The target is the bacterial Cyn operon transcriptional activator.

Target sequence: MRVNLDVLLILDALDKHGSFAAAAESLFKTPAALSYMVQKLENDLNIKLLDRSGHRAKFTDTGRIVLEKGRMVLSAAKDLESQALRSTSGWEKTLTIALDGSFPFHLLLPLMNEFYALGQQTTLNFTHHTLAGAWEELTHNGAHIILGAIKRAAHLL

Starting binder sequence: MKVKKEIKNPKEIKNPGLKKLVDMLTPLLEELVKDTEYGFDAVFGFIDKDDEEPNVYTFIFEDDD

Backbone model:
């Protein structure tokens, strides 16, 4: 395969940082190494990704297409690594907590800080519903959590 | 005054992030229910990815009368 992840990372860094020097610094490489890898891909595919005719290199129309599709490939590769690490560590990517609107959310803030401090990179996502709506989210969305506060004097039936 | 924890459909939690979160939520909700100023019970439910039914933890404020 003539396209590789390293050259896609280079194209992404060039767009984000706006210069070979800044992109190279972010990737712990030299500007010459980046330029060589971009040129190699251009030659292998017989295309121009960068227009170098001005004082700053710019993405060509083809270069923009390759960058856009390349970001999708990088995202898939990152997801692959995350899933492999999850099967090693076992922690979920996201846990969604559906809250009843009466639940005092501020009480969760210390818990959230403690959870994130564990460094397992699981994201807590919060949604707000009526209690009935929260139950509906739980039954339709898999490994989710609901939190509800019910007045003591009320029966749950 | 006591806090009563009621568990419907107790199952071993397989997903480690969910297990840790449930373990952290349990004492938080127990303390919340003990605060009589609020005067409410707390309920949380969760479903592990492999479960067909939710696991429900109900924390209720128990009186002896």
């Amino acid at each position: 395969m003539r396209v590789n992840l390293d050259v896609l990372l280079i194209l992404d860094a060039l767009d984000k940082h706006g210069s070979f020097a800044a992109a190279a610094e972010s990737l712990f490489k030299t500007p010459a190494a980046l330029s060589y890898m971009v040129q190699k891909l251009e030659n292998d595919l017989n295309i121009k990704l960068l227009d170098r005719s001005g004082h700053r290199a710019k993405f060509t129309d083809t270069g923009r297409i390759v960058l856009e599709k390349g970001r999708m490939v990088l995202s898939a590769a990152k997801d692959l690594e995350s899933q492999a690490l999850r099967s090693t560590s076992g922690w979920e990517k996201t846990l969604t907590i559906a809250l009843d609107g009466s639940f005092p959310f501020h009480l969760l803030l210390p818990l959230m800080n403690e959870f994130y401090a564990l460094g397992q990179q699981t994201t807590l996502n919060f949604t707000h519903h009526t209690l009935a709506g929260a139950w509906e989210e739980l039954t339709h969305n898999g490994a989710h959590i609901i939190l509800g506060a019910i007045k003591r004097a009320a029966h749950l039936l | 005054m006591k806090v009563k924890k009621e568990i419907k459909n107790p199952k071993e939690i397989k997903n480690p992030g969910l297990k840790k979160l449930v373990d952290m939520l349990t004492p938080l909700l127990e303390e919340l229910v003990k605060d009589t100023e609020y005067g409410f019970d707390a309920v949380f439910g969760f479903i592990d990815k492999d479960d067909e039914e939710p696991n429900v933890y109900t924390f209720i404020f128990e009186d002896d009368d």

All structures and outcomes here come from computational prediction, and none has been measured in an experiment.

Round 1 substitutes N15Q, F40I, I47L and D50G into the starting binder and is predicted to boost binding. Binder Ile40 keeps the contacts of Phe40 with target Pro104, Ala149 and Lys151, adding Ile150 and a backbone hydrogen bond to Arg152. Contacts at the other three positions are unchanged, so a better fit of the smaller side chain at 40 is a plausible, though not isolated, cause. All four substitutions enter the template, the best design so far.

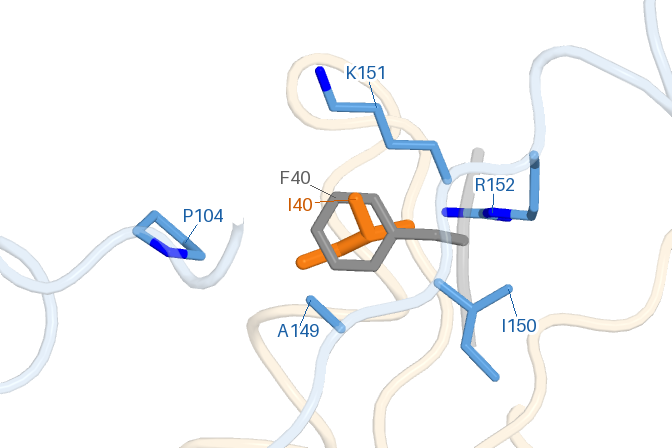
F40I beside target Pro104, Ala149, Ile150 and Arg152, with the old side chain gray, the new one orange and target residues blue. The close-ups each come from a single predicted structure, whose polar contacts are dashed; only those that persist from model to model count as bonds in the text.

Round 2, with K20V, L21I, L32R and I40L, ranks worse than the template. Binder Leu32 rests against target Phe103, Pro104 and Leu107, whereas Arg32 finds no lasting partner, probably because a charge suits this nonpolar patch poorly. Binder Ile21 trades target Leu95 and Ile97 for Leu111 and Leu124, and Leu40 retains only target Ala149 and Ile150.

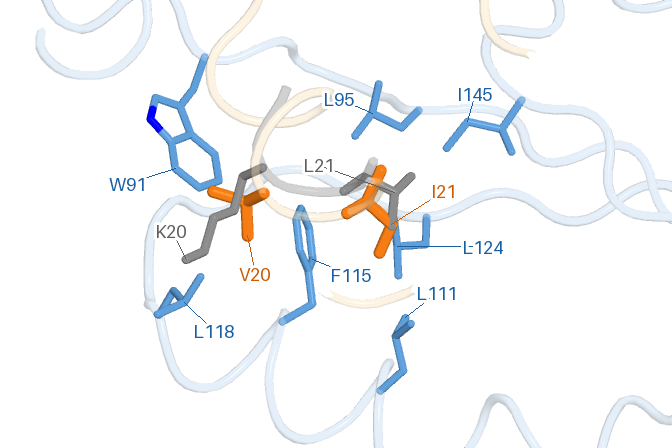
L21I and K20V among target Trp91, Leu95, Phe115 and Ile145.

In round 3, P16Y, L25D, L47V and F61Y are computed to be unfavorable. Binder Asp25 only grazes target Leu111 and Ile145, which leucine covered, and a carboxylate is likely costly in such hydrophobic surroundings. Binder Val47 loses target Leu138 and the backbone bond to His144. The binder's Tyr16 keeps proline's partners, while its Tyr61 slips away from target Arg152.

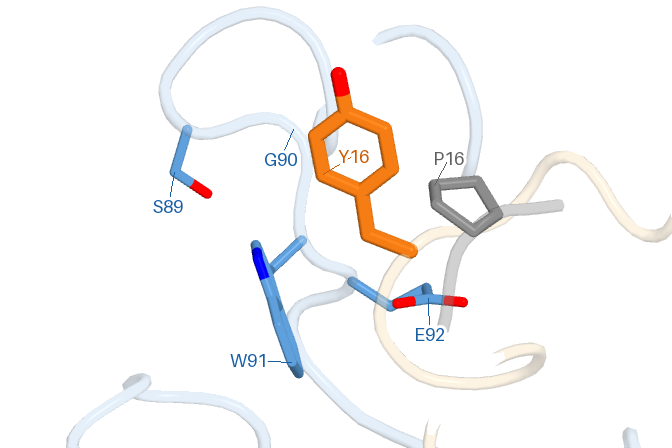
P16Y next to target Gly90, Trp91 and Glu92.

Round 4 introduces L21N, L25R and L47A, and predicted affinity is far lower. The variant cannot be placed reliably, so its contacts are unknown. In the template, these three leucines cover target Leu95, Ile97, Leu111, Phe115, Leu138 and Ile145. Making two polar and truncating the third presumably removes much of the hydrophobic core of the interface.

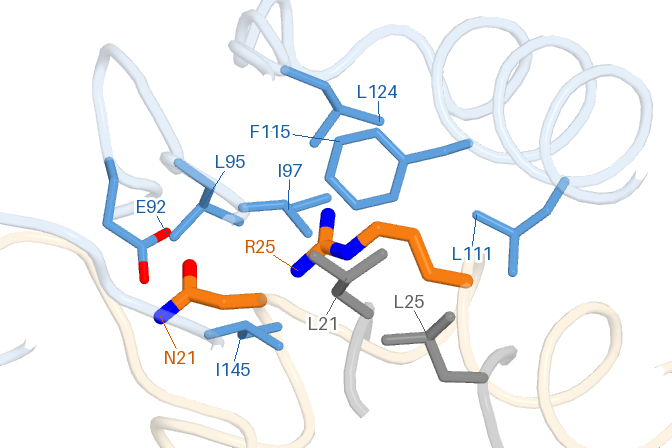
L25R and L21N, laid onto the template's pose, near target Leu95, Ile97, Leu111 and Ile145.

For round 5, comprising P16I, L18Y and G39Y, the predicted effect is negative. The binder shifts, and its residue 39 pairs with the backbone of target Ile150 instead of Arg152, which now bonds to binder Glu37. This altered strand register may outweigh the contact that binder Tyr18 gains with target His144.

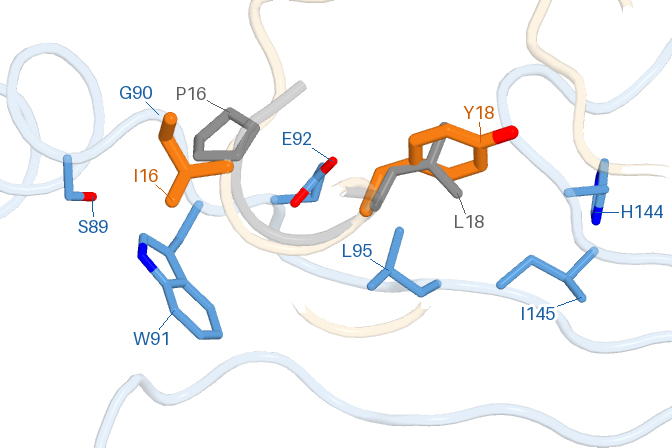
L18Y and P16I with target Trp91, Glu92, His144 and Ile145.

Round 6 combines P16F, K20E, Y38F and I40Q and is predicted to diminish binding. Polar Gln40 gives up nearly all of isoleucine's packing, and binder Phe38, lacking a hydroxyl, loses the hydrogen bond to target His106. Target Arg152 also loses its bonds to binder Val33, Gly39 and Asp41, suggesting that this whole end of the interface loosens.

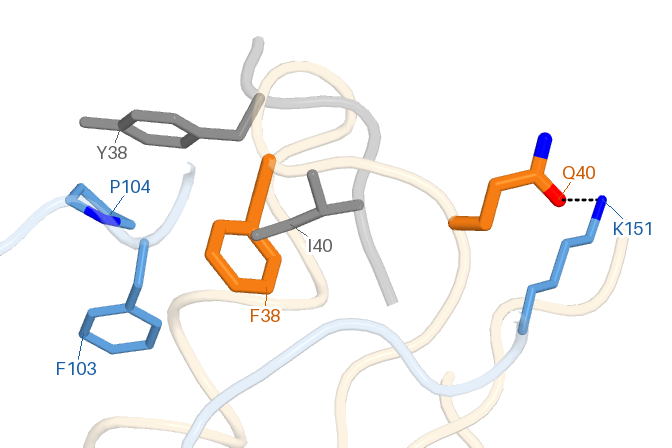
I40Q and Y38F near target Phe103, Pro104 and Lys151, with the old binder laid onto the new pose.

V43I, F46L, L47M and F61L, in round 7, leave predicted binding about the same. Binder Ile43 and Met47 preserve the backbone bonds to target Gly148 and His144, and Leu61 still meets target Arg152. Ile43 reaches target Trp135, while Leu46 largely withdraws from target Ile145. These nonpolar exchanges may offset one another, and the template is unchanged.

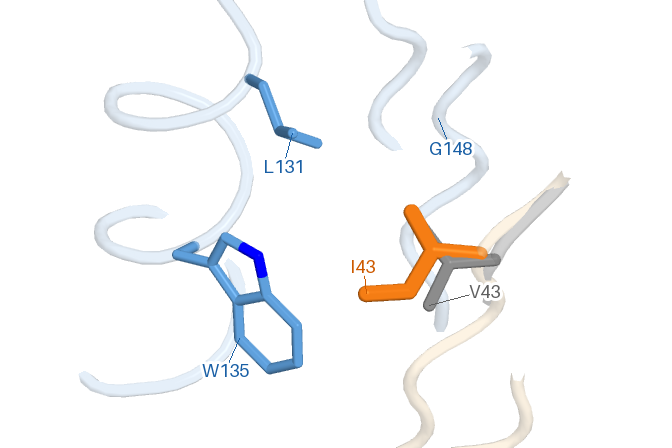
V43I near target Leu131, Trp135 and Gly148, with the old binder superposed on the new pose.

Round 8 brings Q15N, V22A, I40F and D41E, and the variant ranks worse. Restored to phenylalanine, binder residue 40 contacts only target Ala149. Binder Glu41 keeps aspartate's charge but loses both the salt bridge to target Arg152 and the backbone bond to Ile150, so charge alone seems insufficient to hold this segment in place.

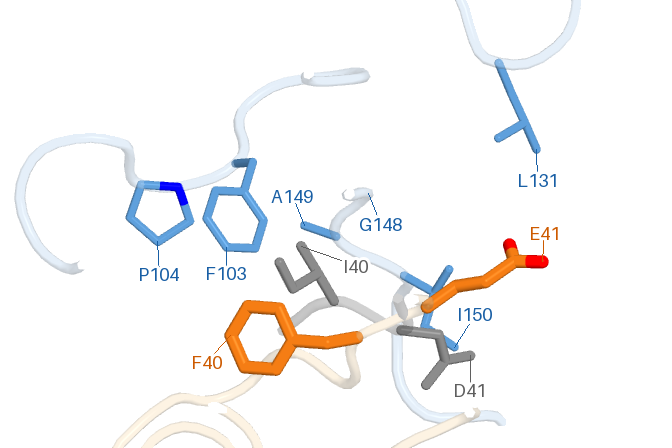
I40F and D41E by target Gly148, Ala149 and Ile150, with the old binder overlaid on the new pose.

With Y38L, I40M, V43I and L47M, round 9 ranks level with the template, which is retained. Binder Met40 reproduces isoleucine's contacts apart from target Pro104, suggesting that a flexible nonpolar chain can serve here. Binder Leu38 gives up target Pro104, His106 and Leu107 but gains a backbone hydrogen bond to Lys151, perhaps in compensation.

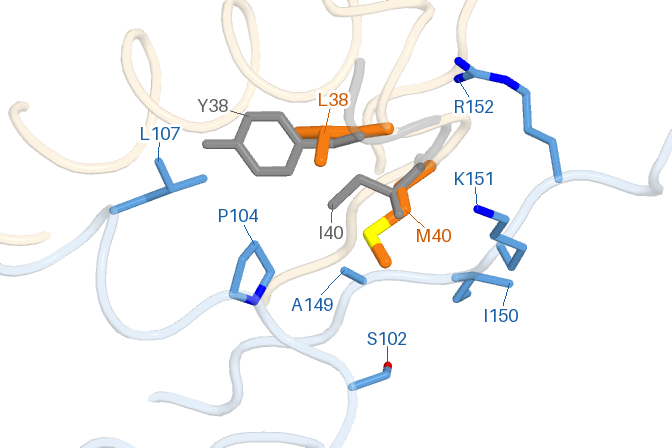
I40M and Y38L beside target Pro104, Leu107, Ala149 and Lys151.

Predicted affinity after M24Y, L29W and V43N, in round 10, is lower. The binder's larger Tyr24 and Trp29 keep the former partners, and Tyr24 adds target Leu118, but neighboring helix leucines lose some contacts. Binder Asn43 loses the backbone bond to target Gly148. Crowding along the helix and asparagine's weak preference for strands could both contribute.

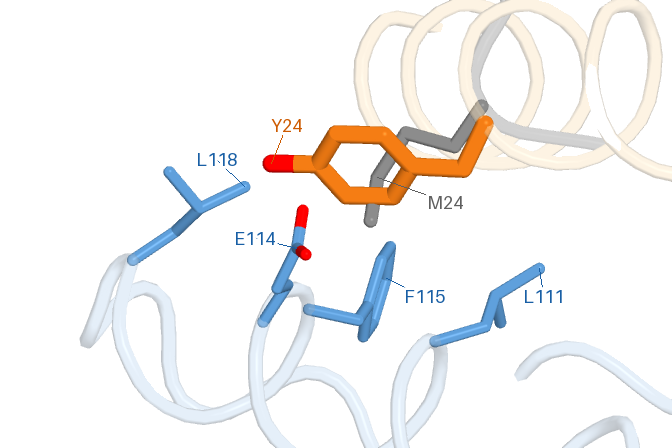
M24Y against target Leu111, Glu114, Phe115 and Leu118.

Round 11 makes L25V, I40V and F46K, a set computed to be unfavorable. Binder Lys46 exchanges packing against target Ile145 for a salt bridge to Asp79, and the binder moves. Val40, just one carbon smaller than isoleucine, keeps none of its contacts. The new ion pair apparently cannot repay the lost packing.

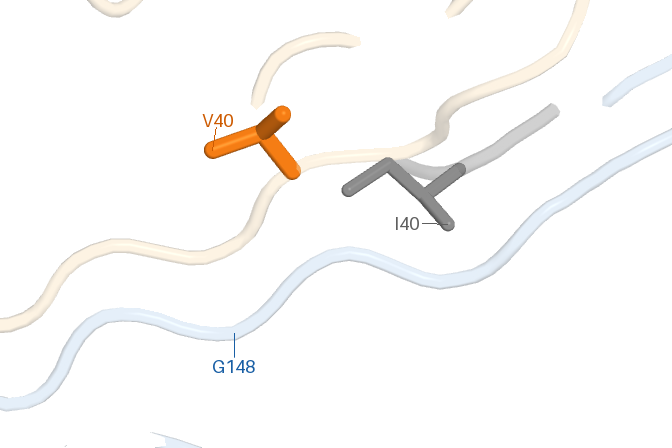
I40V near target Gly148, with the old binder laid onto the new pose.

In round 12, G17I, F46H and F61I are predicted to diminish binding. Binder Ile17 reaches target Leu95, Phe115, Gln120 and Thr122, but the backbone hydrogen bonds from binder residues 17 and 18 to target Glu92 disappear. Glycine probably lets the start of the helix approach that glutamate closely. Binder His46 also makes only marginal contact with target Ile145.

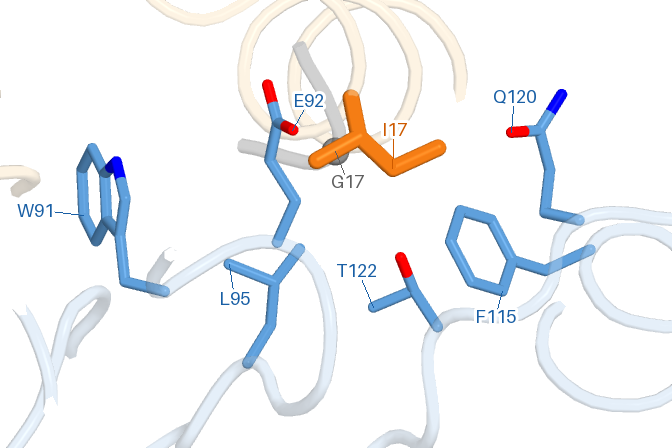
G17I among target Glu92, Leu95, Phe115, Gln120 and Thr122.

Round 13 applies G39D, V43A and G45I, with a neutral predicted effect, and the template stands. Binder Asp39 adds a salt bridge to target Arg152 while keeping its backbone bond, and binder Ala42 now pairs with target Ile150. These gains may balance the loss of backbone bonds from positions 43 and 45 to target Gly148 and Ile146.

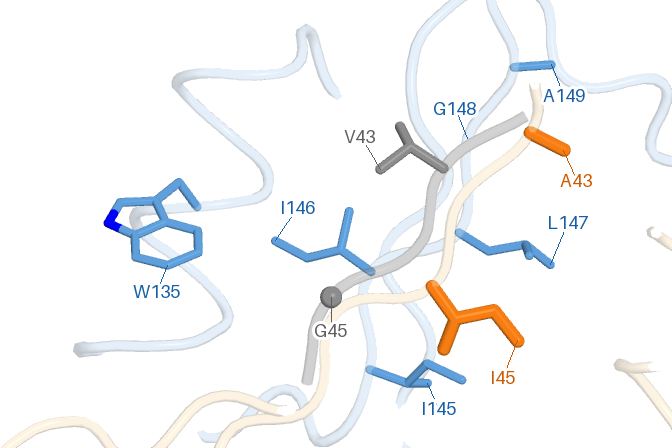
G45I and V43A along target Ile145, Ile146, Leu147 and Gly148.

The round 14 variant, carrying M24Q, L25A, G39F and L47Y, ranks worse. Binder Gln24 loses target Leu111 and Phe115, and Ala25 no longer reaches target Ile145, which likely weakens the helix's hydrophobic grip. Binder Tyr47 forfeits the backbone bond to target His144. The packing that Phe39 adds against target Arg152 seems too little to compensate.

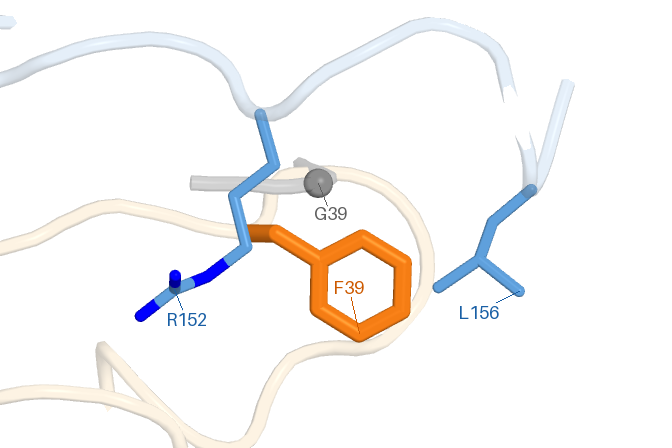
G39F beside target Arg152 and Leu156.

Round 15 introduces L28G, V33Q and L47W, and the predicted effect is negative. Glycine at binder position 28 removes the packing against target Leu108 and Leu111 and may destabilize the helix. Binder Gln33 loses the backbone bond to target Arg152. Like tyrosine before it, Trp47 touches target Leu138 and Thr139 but lacks the bond to His144.

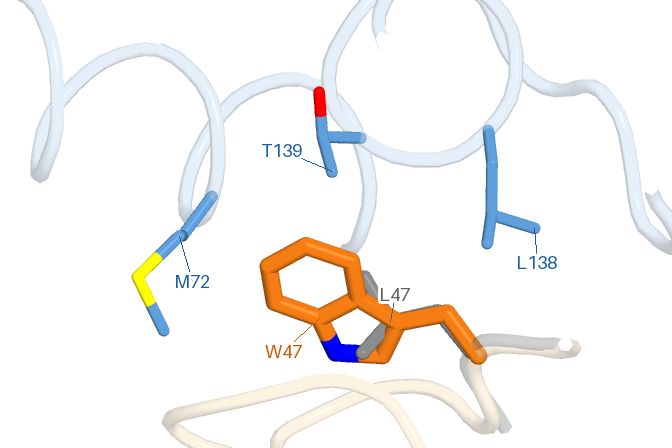
L47W near target Met72, Leu138 and Thr139, with the old binder superposed on the new pose.

L25K, A42M, F44W and L47F, in round 16, give lower predicted affinity. Binder Met42 and Trp44 gain packing and backbone bonds at target Ile150 and Gly148, respectively. However, binder Ile40 loses target Ala149 and Ile150, and Phe47 loses target Leu138 and His144. Binder Lys25 still lies against target Leu111 and Ile145, where its charge is probably costly.

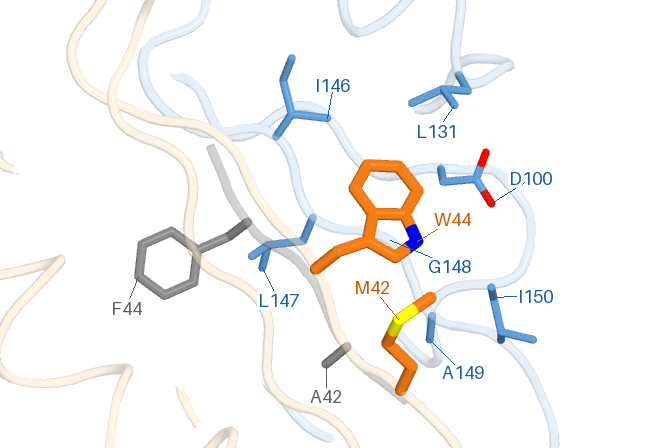
F44W and A42M by target Asp100, Leu131, Gly148 and Ile150, with the old binder overlaid on the new pose.

Round 17 combines F44M, K49E and F61L and ranks far better, becoming the template. Binder Lys49 had no stable partner, whereas Glu49 forms a salt bridge to target Arg86 and a hydrogen bond to Gln83, despite lying near the like-charged Asp79. That aspartate now bonds to the backbone of binder Gly50. Binder Met44 keeps target Leu147 and adds Ile145, while Leu61 keeps target Arg152. The new polar contacts and methionine's fit are the likeliest causes, although neither is tested alone.

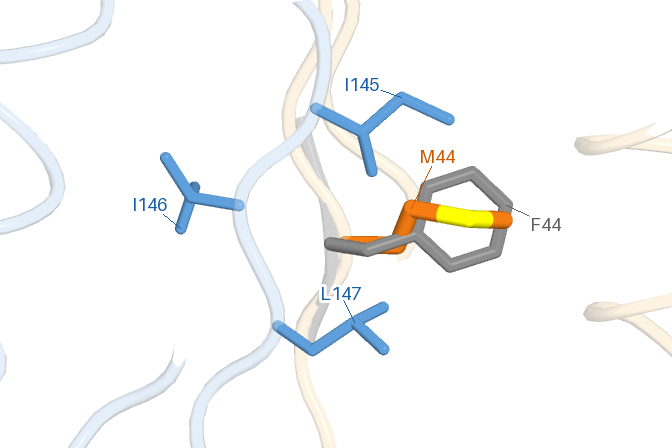
F44M against target Ile145, Ile146 and Leu147, with the old binder laid onto the new pose.

The best design overall carries N15Q, F40I, I47L and D50G from round 1 and F44M, K49E and F61L from round 17. It ranks far better than the starting binder.

Final binder sequence: MKVKKEIKNPKEIKQPGLKKLVDMLTPLLEELVKDTEYGIDAVMGFLDEGDEEPNVYTFILEDDD

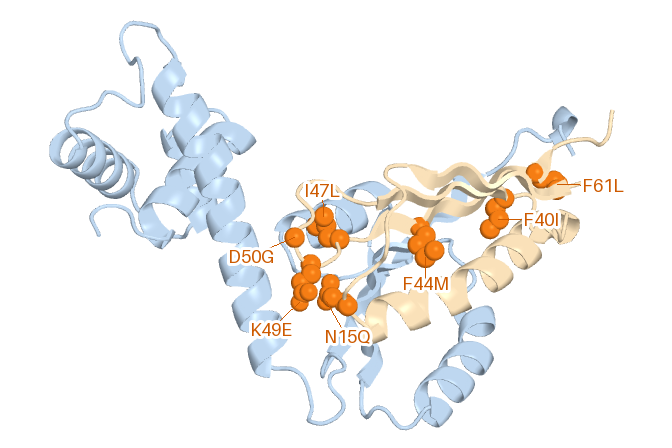
The final complex, with the target pale blue, the binder pale orange and side chains that differ from the start as orange spheres.

The predictions favor a binder that lays a hydrophobic helix across the target and pairs a strand with the target backbone from His144 to Arg152. Because substitutions always come in groups, the preferences of single positions are inferences. On the helix, binder Leu21, Met24, Leu25, Leu28, Leu29 and Leu32 supply medium-sized nonpolar side chains for the surface around target Phe103, Leu111, Phe115 and Ile145, while Gly17 leaves room for backbone bonds to target Glu92.

Along the binder strand and its following loop, the predictions favor isoleucine or methionine at 40, aspartate at 41 facing target Arg152, nonpolar residues at 43, 44 and 46, and leucine or methionine at 47. The best design pairs Met44 with Glu49, which extends the interface to target Gln83 and Arg86. The predictions disfavor charged, polar or very small residues in place of the helix's nonpolar ones, bulk at 17, aromatic rings at 47, and added contacts that come at the cost of strand register or existing hydrophobic packing.